User: The target is a TUDOR domain-containing hypervirulence associated protein from Burkholderiaceae, and the binder is a nanobody, numbered sequentially.

Target: MYRSEYPMSQLLKPGDRVGWNTPQGVTQGKVVRVISAHTTVEGRTVDASPSGPHYEVQSEKSGKHAIHRGEALHRIKN

Starting binder: QVQLQESGGGLVQAGGSLRLSCAASGSIFGIIETGWYRQAPGKQRELLASIWSDGFTIYADSVKDRFTISRDNAKNTVYLQINSLKPEDTAVYYCNSEVDLGNGDYKDYWGQGTQVTVSS

Computed backbone of the complex, before any changes:
């Protein structure tokens, strides 16, 4: 039995609706971009790769952006 | 292929409560999310609540104070507790499960619906 060190997560694209946890509770918003390479966003290092992408998301209530790995995001259909 | 069967609907007086059940059968491995929806005559179907396999839940603002989604994995059943019911909650309630097919593709399955009627 093989155990993955990197759990499979949903593949997301710009425009997808998503929900995630924050310290203030559950929130939702949209994917703004996919980050597939090591980069810096607003002074923070994002260690992403093509096989382990990160996603920049924008909260629909606050308008603030955040960066999350795919496993932290839950795609909302409809 | 997944089959979903809703139950627990019926006629209830305003202020009452019901617990709706969405029982899943068939090839249920791979369900990643189950959601409850409703549709009243002449209106669009609306998402009420969803629960993911990791336990994450989300609610529509209109019902977050009155509805609670939960899951019993032993019975492969997702519940929607609907409290403080109002006549405007009258609708057919549907469940939907999204299934990961294991190749990056996903498929949605819908139940047949259960009628909830709230009398004033």
């Amino acid at each position: 039995m093989y155990r993955s060190e990197y759990p499979m997560s949903q593949l997301l694209k710009p425009g997808d609706r998503v929900g995630w946890n924050t310290p203030q509770g559950v929130t939702q918003g949209k994917v703004v971009r996919v980050i597939s390479a090591h980069t810096t966003v607003e002074g923070r290092t994002v260690d992403a790769s093509p096989s382990g992408p990160h996603y920049e998301v924008q909260s629909e209530k606050s308008g603030k952006h955040a960066i999350h790995r795919g496993e932290a995001l839950h795609r909302i259909k409809n | 292929q997944v089959q979903l069967q809703e139950s627990g609907g019926g006629l209830v007086q305003a202020g009452g409560s019901l617990r709706l059940s969405c029982a899943a059968s068939g090839s249920i491995f791979g369900i990643i999310e189950t959601g409850w929806y409703r549709q009243a005559p002449g209106k669009q179907r609306e998402l009420l609540a969803s629960i993911w396999s990791d336990g994450f839940t989300i609610y529509a603002d209109s019902v977050k104070d009155r509805f609670t989604i939960s899951r019993d994995n032993a019975k492969n059943t997702v519940y929607l507790q609907i409290n403080s019911l109002k006549p405007e909650d009258t609708a057919v309630y549907y469940c939907n499960s999204e299934v990961d097919l294991g190749n990056g593709d996903y498929k949605d399955y819908w139940g047949q619906g259960t009628q909830v009627t709230v009398s004033s």

Where does it sit?

Advisor: Against the target's strand residues G19 to N21, V26 and Q28, plus Q10 and the stretch from H74 to K77. All structures and binding effects here are computed, not measured.

User: Binder E98, in CDR3, forms a salt bridge with target R75 and lies against K77. Which way does affinity move with E98Y?

Advisor: Sharply downward, by prediction. No reliable pose emerges, probably because tyrosine removes a negative charge beside two basic residues.

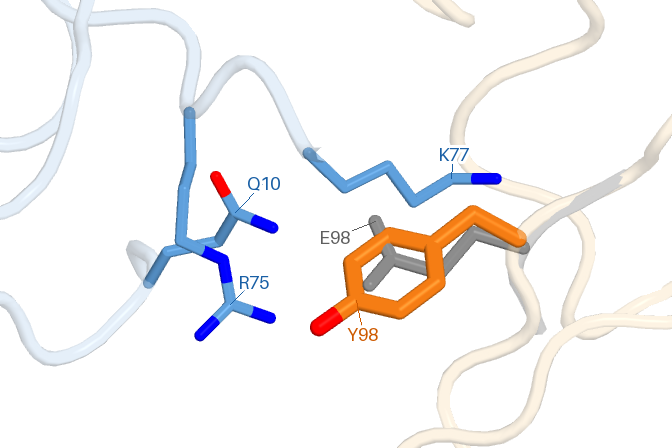
E98Y overlaid on the earlier pose near target Q10, R75 and K77, with the old side chain gray, the new one orange and target residues blue. Each close-up shows one of several predicted models, with close polar atoms joined by dashes; a bond that most other predictions lack is treated as absent in the text.

User: Binder Y106, in CDR3, rests on target Q10. What would you expect from Y106Q?

Advisor: Expect stronger binding, making this the best design so far. Q106 hydrogen-bonds to target R75, and binder D100 to S9, though binder I32 leaves Q10. Tyrosine may fit this spot poorly.

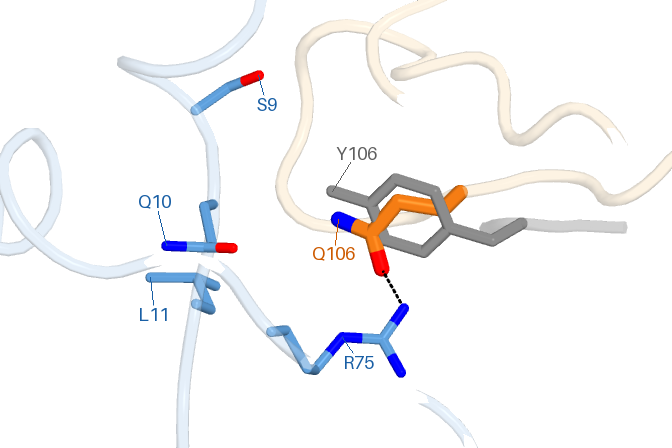
Y106Q with target S9, Q10, L11 and R75.

User: Binder W52, in CDR2, contacts target H74 and I76. Would W52F loosen the hold?

Advisor: Yes, the predicted hold loosens. F52 meets target Y6 and H74 but loses I76, and binder E33 loses its salt bridge to K77. The smaller ring probably fills the space less well.

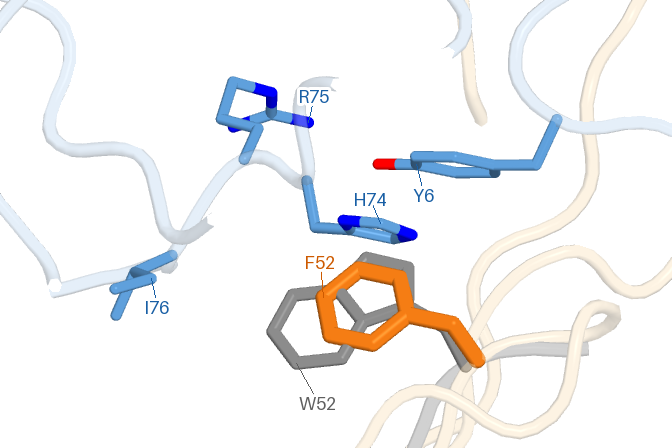
W52F with target Y6, H74, R75 and I76.

User: In CDR3, G102 grazes target S9, and G104 grazes S9 and L11. Where does G102N/G104E take affinity?

Advisor: Downward, in the predictions. Neither new residue makes lasting contact. Lost flexibility or the added negative charge could be responsible, but the two changes cannot be separated.

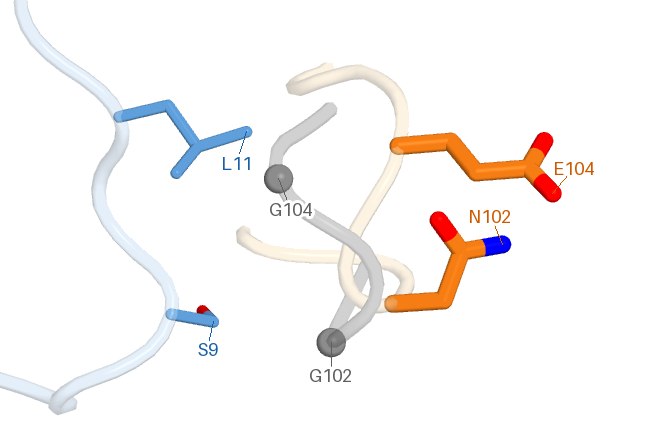
G102N/G104E with target S9 and L11.

User: Back to W52, against target H74 and I76. What should W52S do?

Advisor: Expect much weaker binding. There is no dependable pose, suggesting that serine is too small to replace the ring's packing.

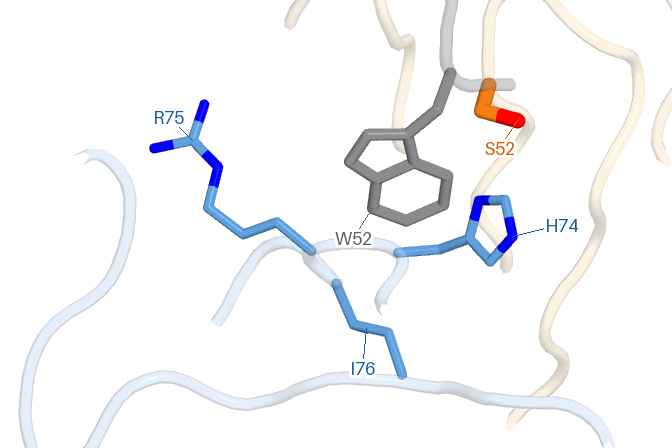
W52S with target H74, R75 and I76.

User: Binder Y59, in CDR2, has no stable target contact. Does Y59K loosen the hold?

Advisor: No, the predicted hold is about the same, so Y59 stays. Lysine only brushes target Q28, and binder K64 comes near the like-charged target K61.

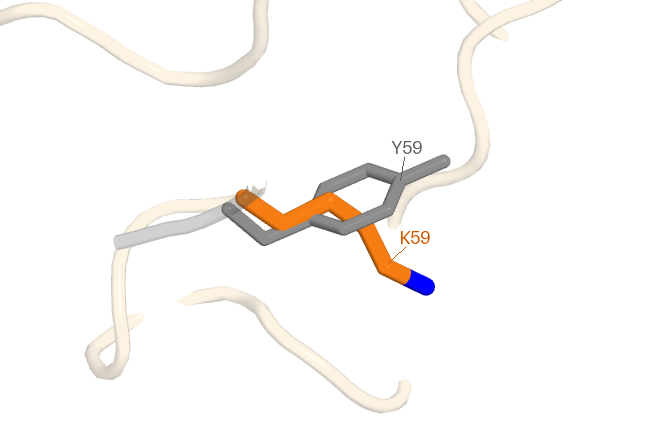
Y59K, with no target residue close enough to draw.

User: Binder F56, in CDR2, nestles against target G19, W20, N21, V26 and H74. Which way does F56Y move affinity?

Advisor: Far downward, by prediction. Y56 keeps those neighbors and adds a hydrogen bond to the W20 backbone, while binder W52 trades I76 for R75. The contacts don't explain so large a drop; perhaps the hydroxyl is costly to bury.

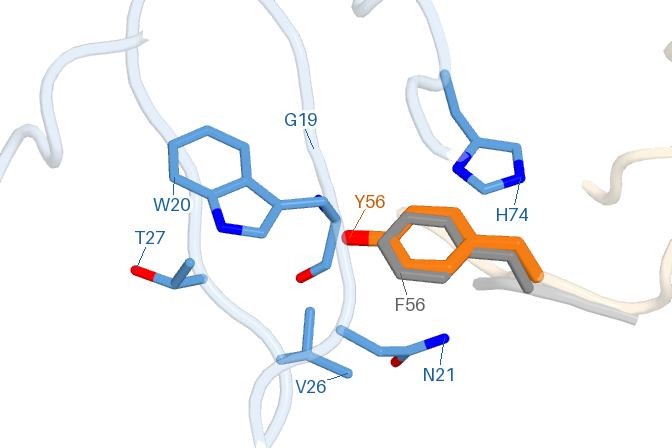
F56Y with target G19, W20, N21, V26, T27 and H74.

User: Binder N103, in CDR3, makes no lasting contact. What would you expect from N103F?

Advisor: Expect roughly unchanged binding, so N103 stays. The ring finds no partner either, and binder W52 and D100 lose their contacts with target I76 and S9 at little apparent cost.

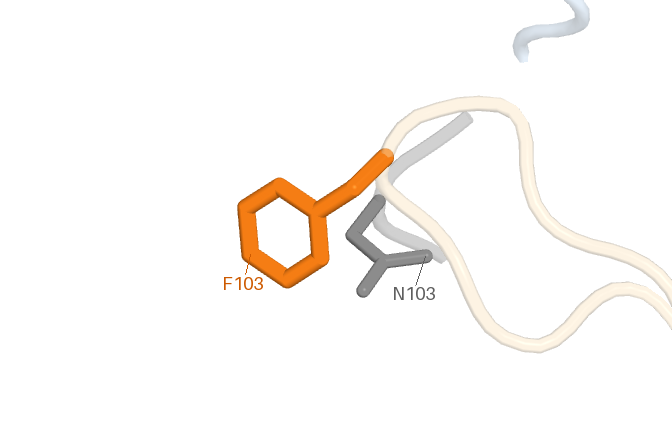
N103F, with no target residue within drawing range.

User: Would F56I loosen the hold, given F56's contacts with target G19 to N21, V26 and H74?

Advisor: Yes, the predicted hold is much looser. I56 keeps only V26 and H74, and new contacts elsewhere don't compensate. A branched side chain probably cannot cover the strand as a flat ring does.

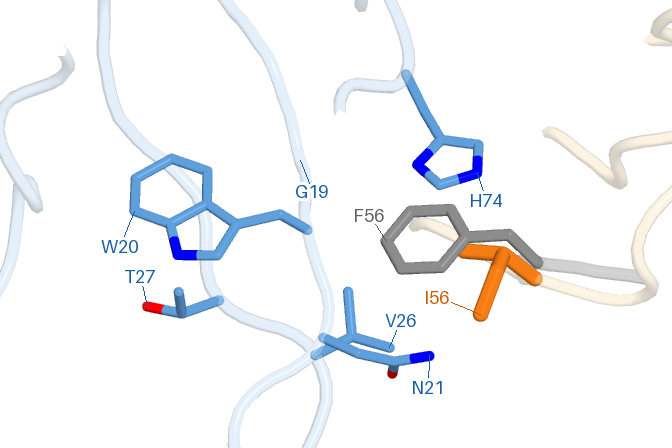
F56I with target G19, W20, N21, V26, T27 and H74.

User: E98 still pairs with target R75. Where does affinity go with E98Y, now alongside Q106?

Advisor: Steeply downward again, in the predictions. No credible pose appears, reinforcing the inference that this position needs its charge.

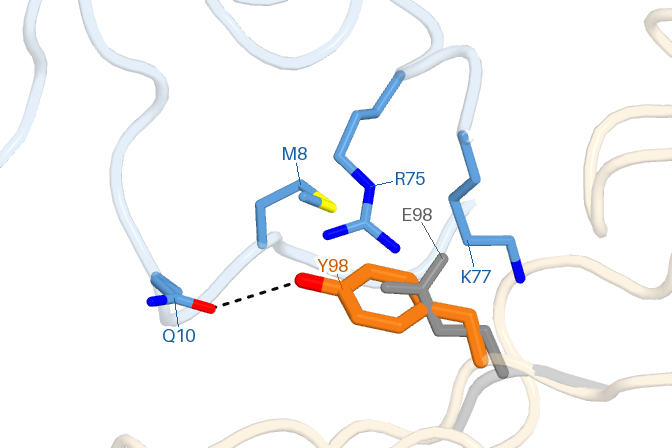
E98Y with target M8, Q10, R75 and K77.

User: Binder F29, in CDR1, leans on target M1. What should F29V do?

Advisor: Expect weaker binding. Valine makes no lasting contact, the pose shifts, and binder D100 loses its bond to target S9. The larger side chain may help position the binder.

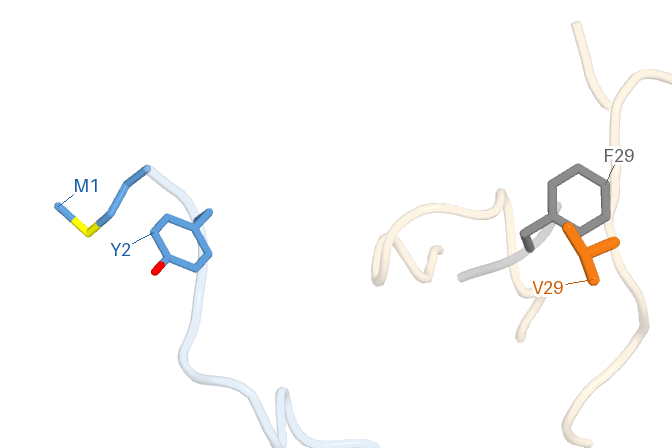
F29V with target M1 and Y2.

User: W52 lies against target H74 and I76, while binder D54 touches and hydrogen-bonds to H74. Does W52F/D54S loosen the hold?

Advisor: Yes, greatly, by prediction, leaving no reliable pose. W52F alone costs less, so D54 probably helps secure H74, although D54S is not tried separately.

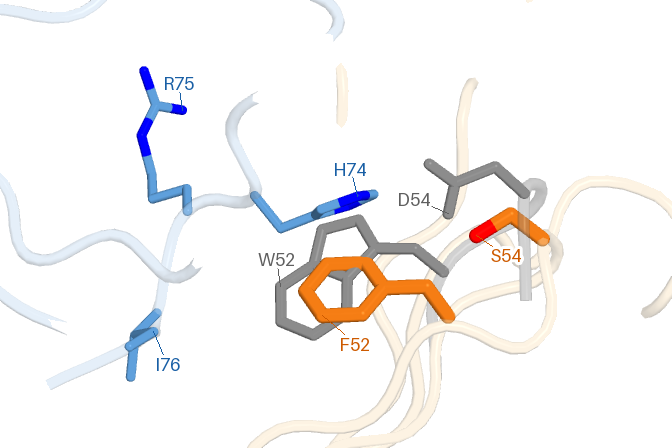
W52F/D54S with target H74, R75 and I76.

User: Binder I58, in CDR2, now touches target I76, and G104 skims S9 and L11. Which way does I58W/G104R move affinity?

Advisor: Upward, by prediction, and this mutant becomes the best design so far. W58 keeps I76 and hydrogen-bonds to target Q28, while R104 lies along L11 and bonds to the P50 backbone. Binder W52 also gains R75, and L47 and E98 gain K77. Both larger side chains plausibly add packing and polar contact, but neither can be credited alone.

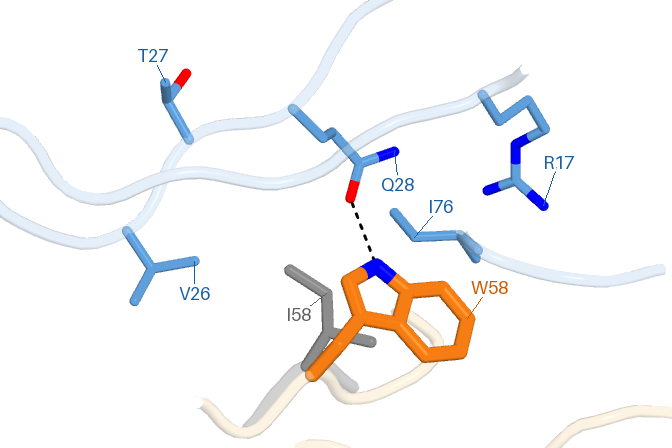
I58W with target R17, V26, T27, Q28 and I76.

User: W52 now sits against target H74 and R75. What would you expect from W52N?

Advisor: Expect far weaker binding, with no trustworthy pose. All the smaller replacements lose ground, suggesting that tryptophan's broad surface matters.

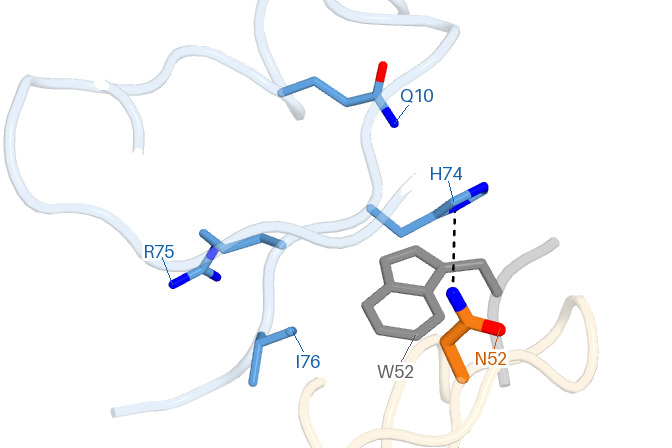
W52N with target Q10, H74, R75 and I76.

User: Binder I31, in CDR1, touches target Y2, and R104 holds L11 and the P50 backbone. Would I31F/R104W loosen the hold?

Advisor: Yes, the modelled hold loosens. The pose shifts, F31 finds no stable partner, and W104 meets target R3 instead. Binder F29 loses M1, and E98 loses K77. Either bulky ring could be displacing the binder.

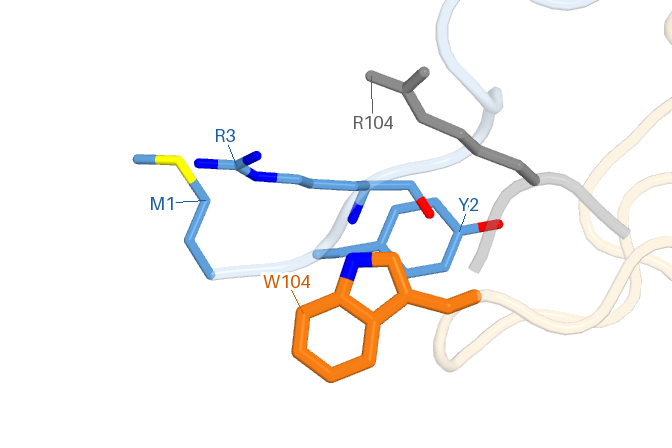
R104W with target M1, Y2 and R3, the old binder overlaid on the new pose.

User: Q106 now only brushes target S9, Q10 and R75. Where does Q106F take affinity?

Advisor: Upward, in the predictions, giving a new best design so far. F106 packs against S9 and Q10, though binder L47 and E98 stop packing against K77. A ring without tyrosine's hydroxyl may suit this loop, but the surrounding binder has changed since Y106 was replaced.

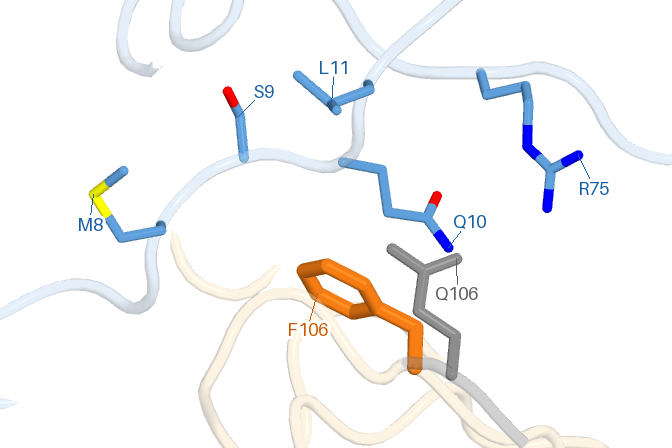
Q106F with target M8, S9, Q10, L11 and R75.

User: Binder I28, in CDR1, has no persistent target contact. What should I28V do?

Advisor: Expect about the same binding, so I28 stays. Valine makes no contact either, which probably explains the indifference.

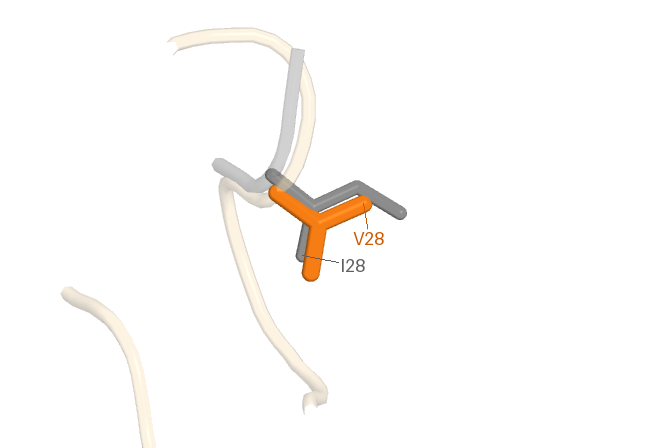
I28V, with no target residue near enough to show.

User: Which design is best overall?

Advisor: The one carrying I58W/G104R/Y106F, predicted to bind far better than the start, with a confidently modelled interface.

Final binder: QVQLQESGGGLVQAGGSLRLSCAASGSIFGIIETGWYRQAPGKQRELLASIWSDGFTWYADSVKDRFTISRDNAKNTVYLQINSLKPEDTAVYYCNSEVDLGNRDFKDYWGQGTQVTVSS

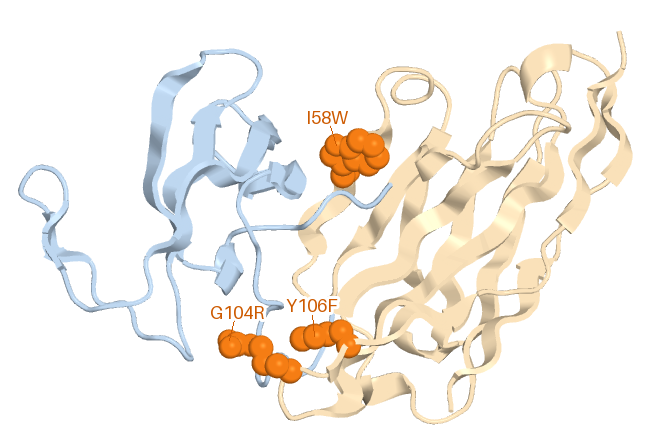
The final complex, target pale blue and binder pale orange, with side chains that differ from the start as orange spheres.

User: What does this target want from a binder?

Advisor: The predictions favor aromatic packing beside charge pairing. In CDR2, they favor tryptophan at 52 against target H74 and R75, phenylalanine at 56 over G19 to N21 and V26, and probably aspartate at 54 for H74. Target R75 and K77 suit acidic partners: binder E98 pairs with both, and the unvaried E33 and D108 with K77.

Binder W58, reaching target Q28 and I76, and R104, which finally lies on M8 and L11 and bonds to the S9 and S51 backbones, are favored as a pair. Phenylalanine at 106 suits target S9 and Q10.

The predictions argue against shrinking binder W52 or F29, putting tyrosine or isoleucine at 56, replacing E98 with tyrosine, and the pairs G102N/G104E and I31F/R104W. The changes tried at 28, 59 and 103, which have little or no target contact, offer no predicted gain.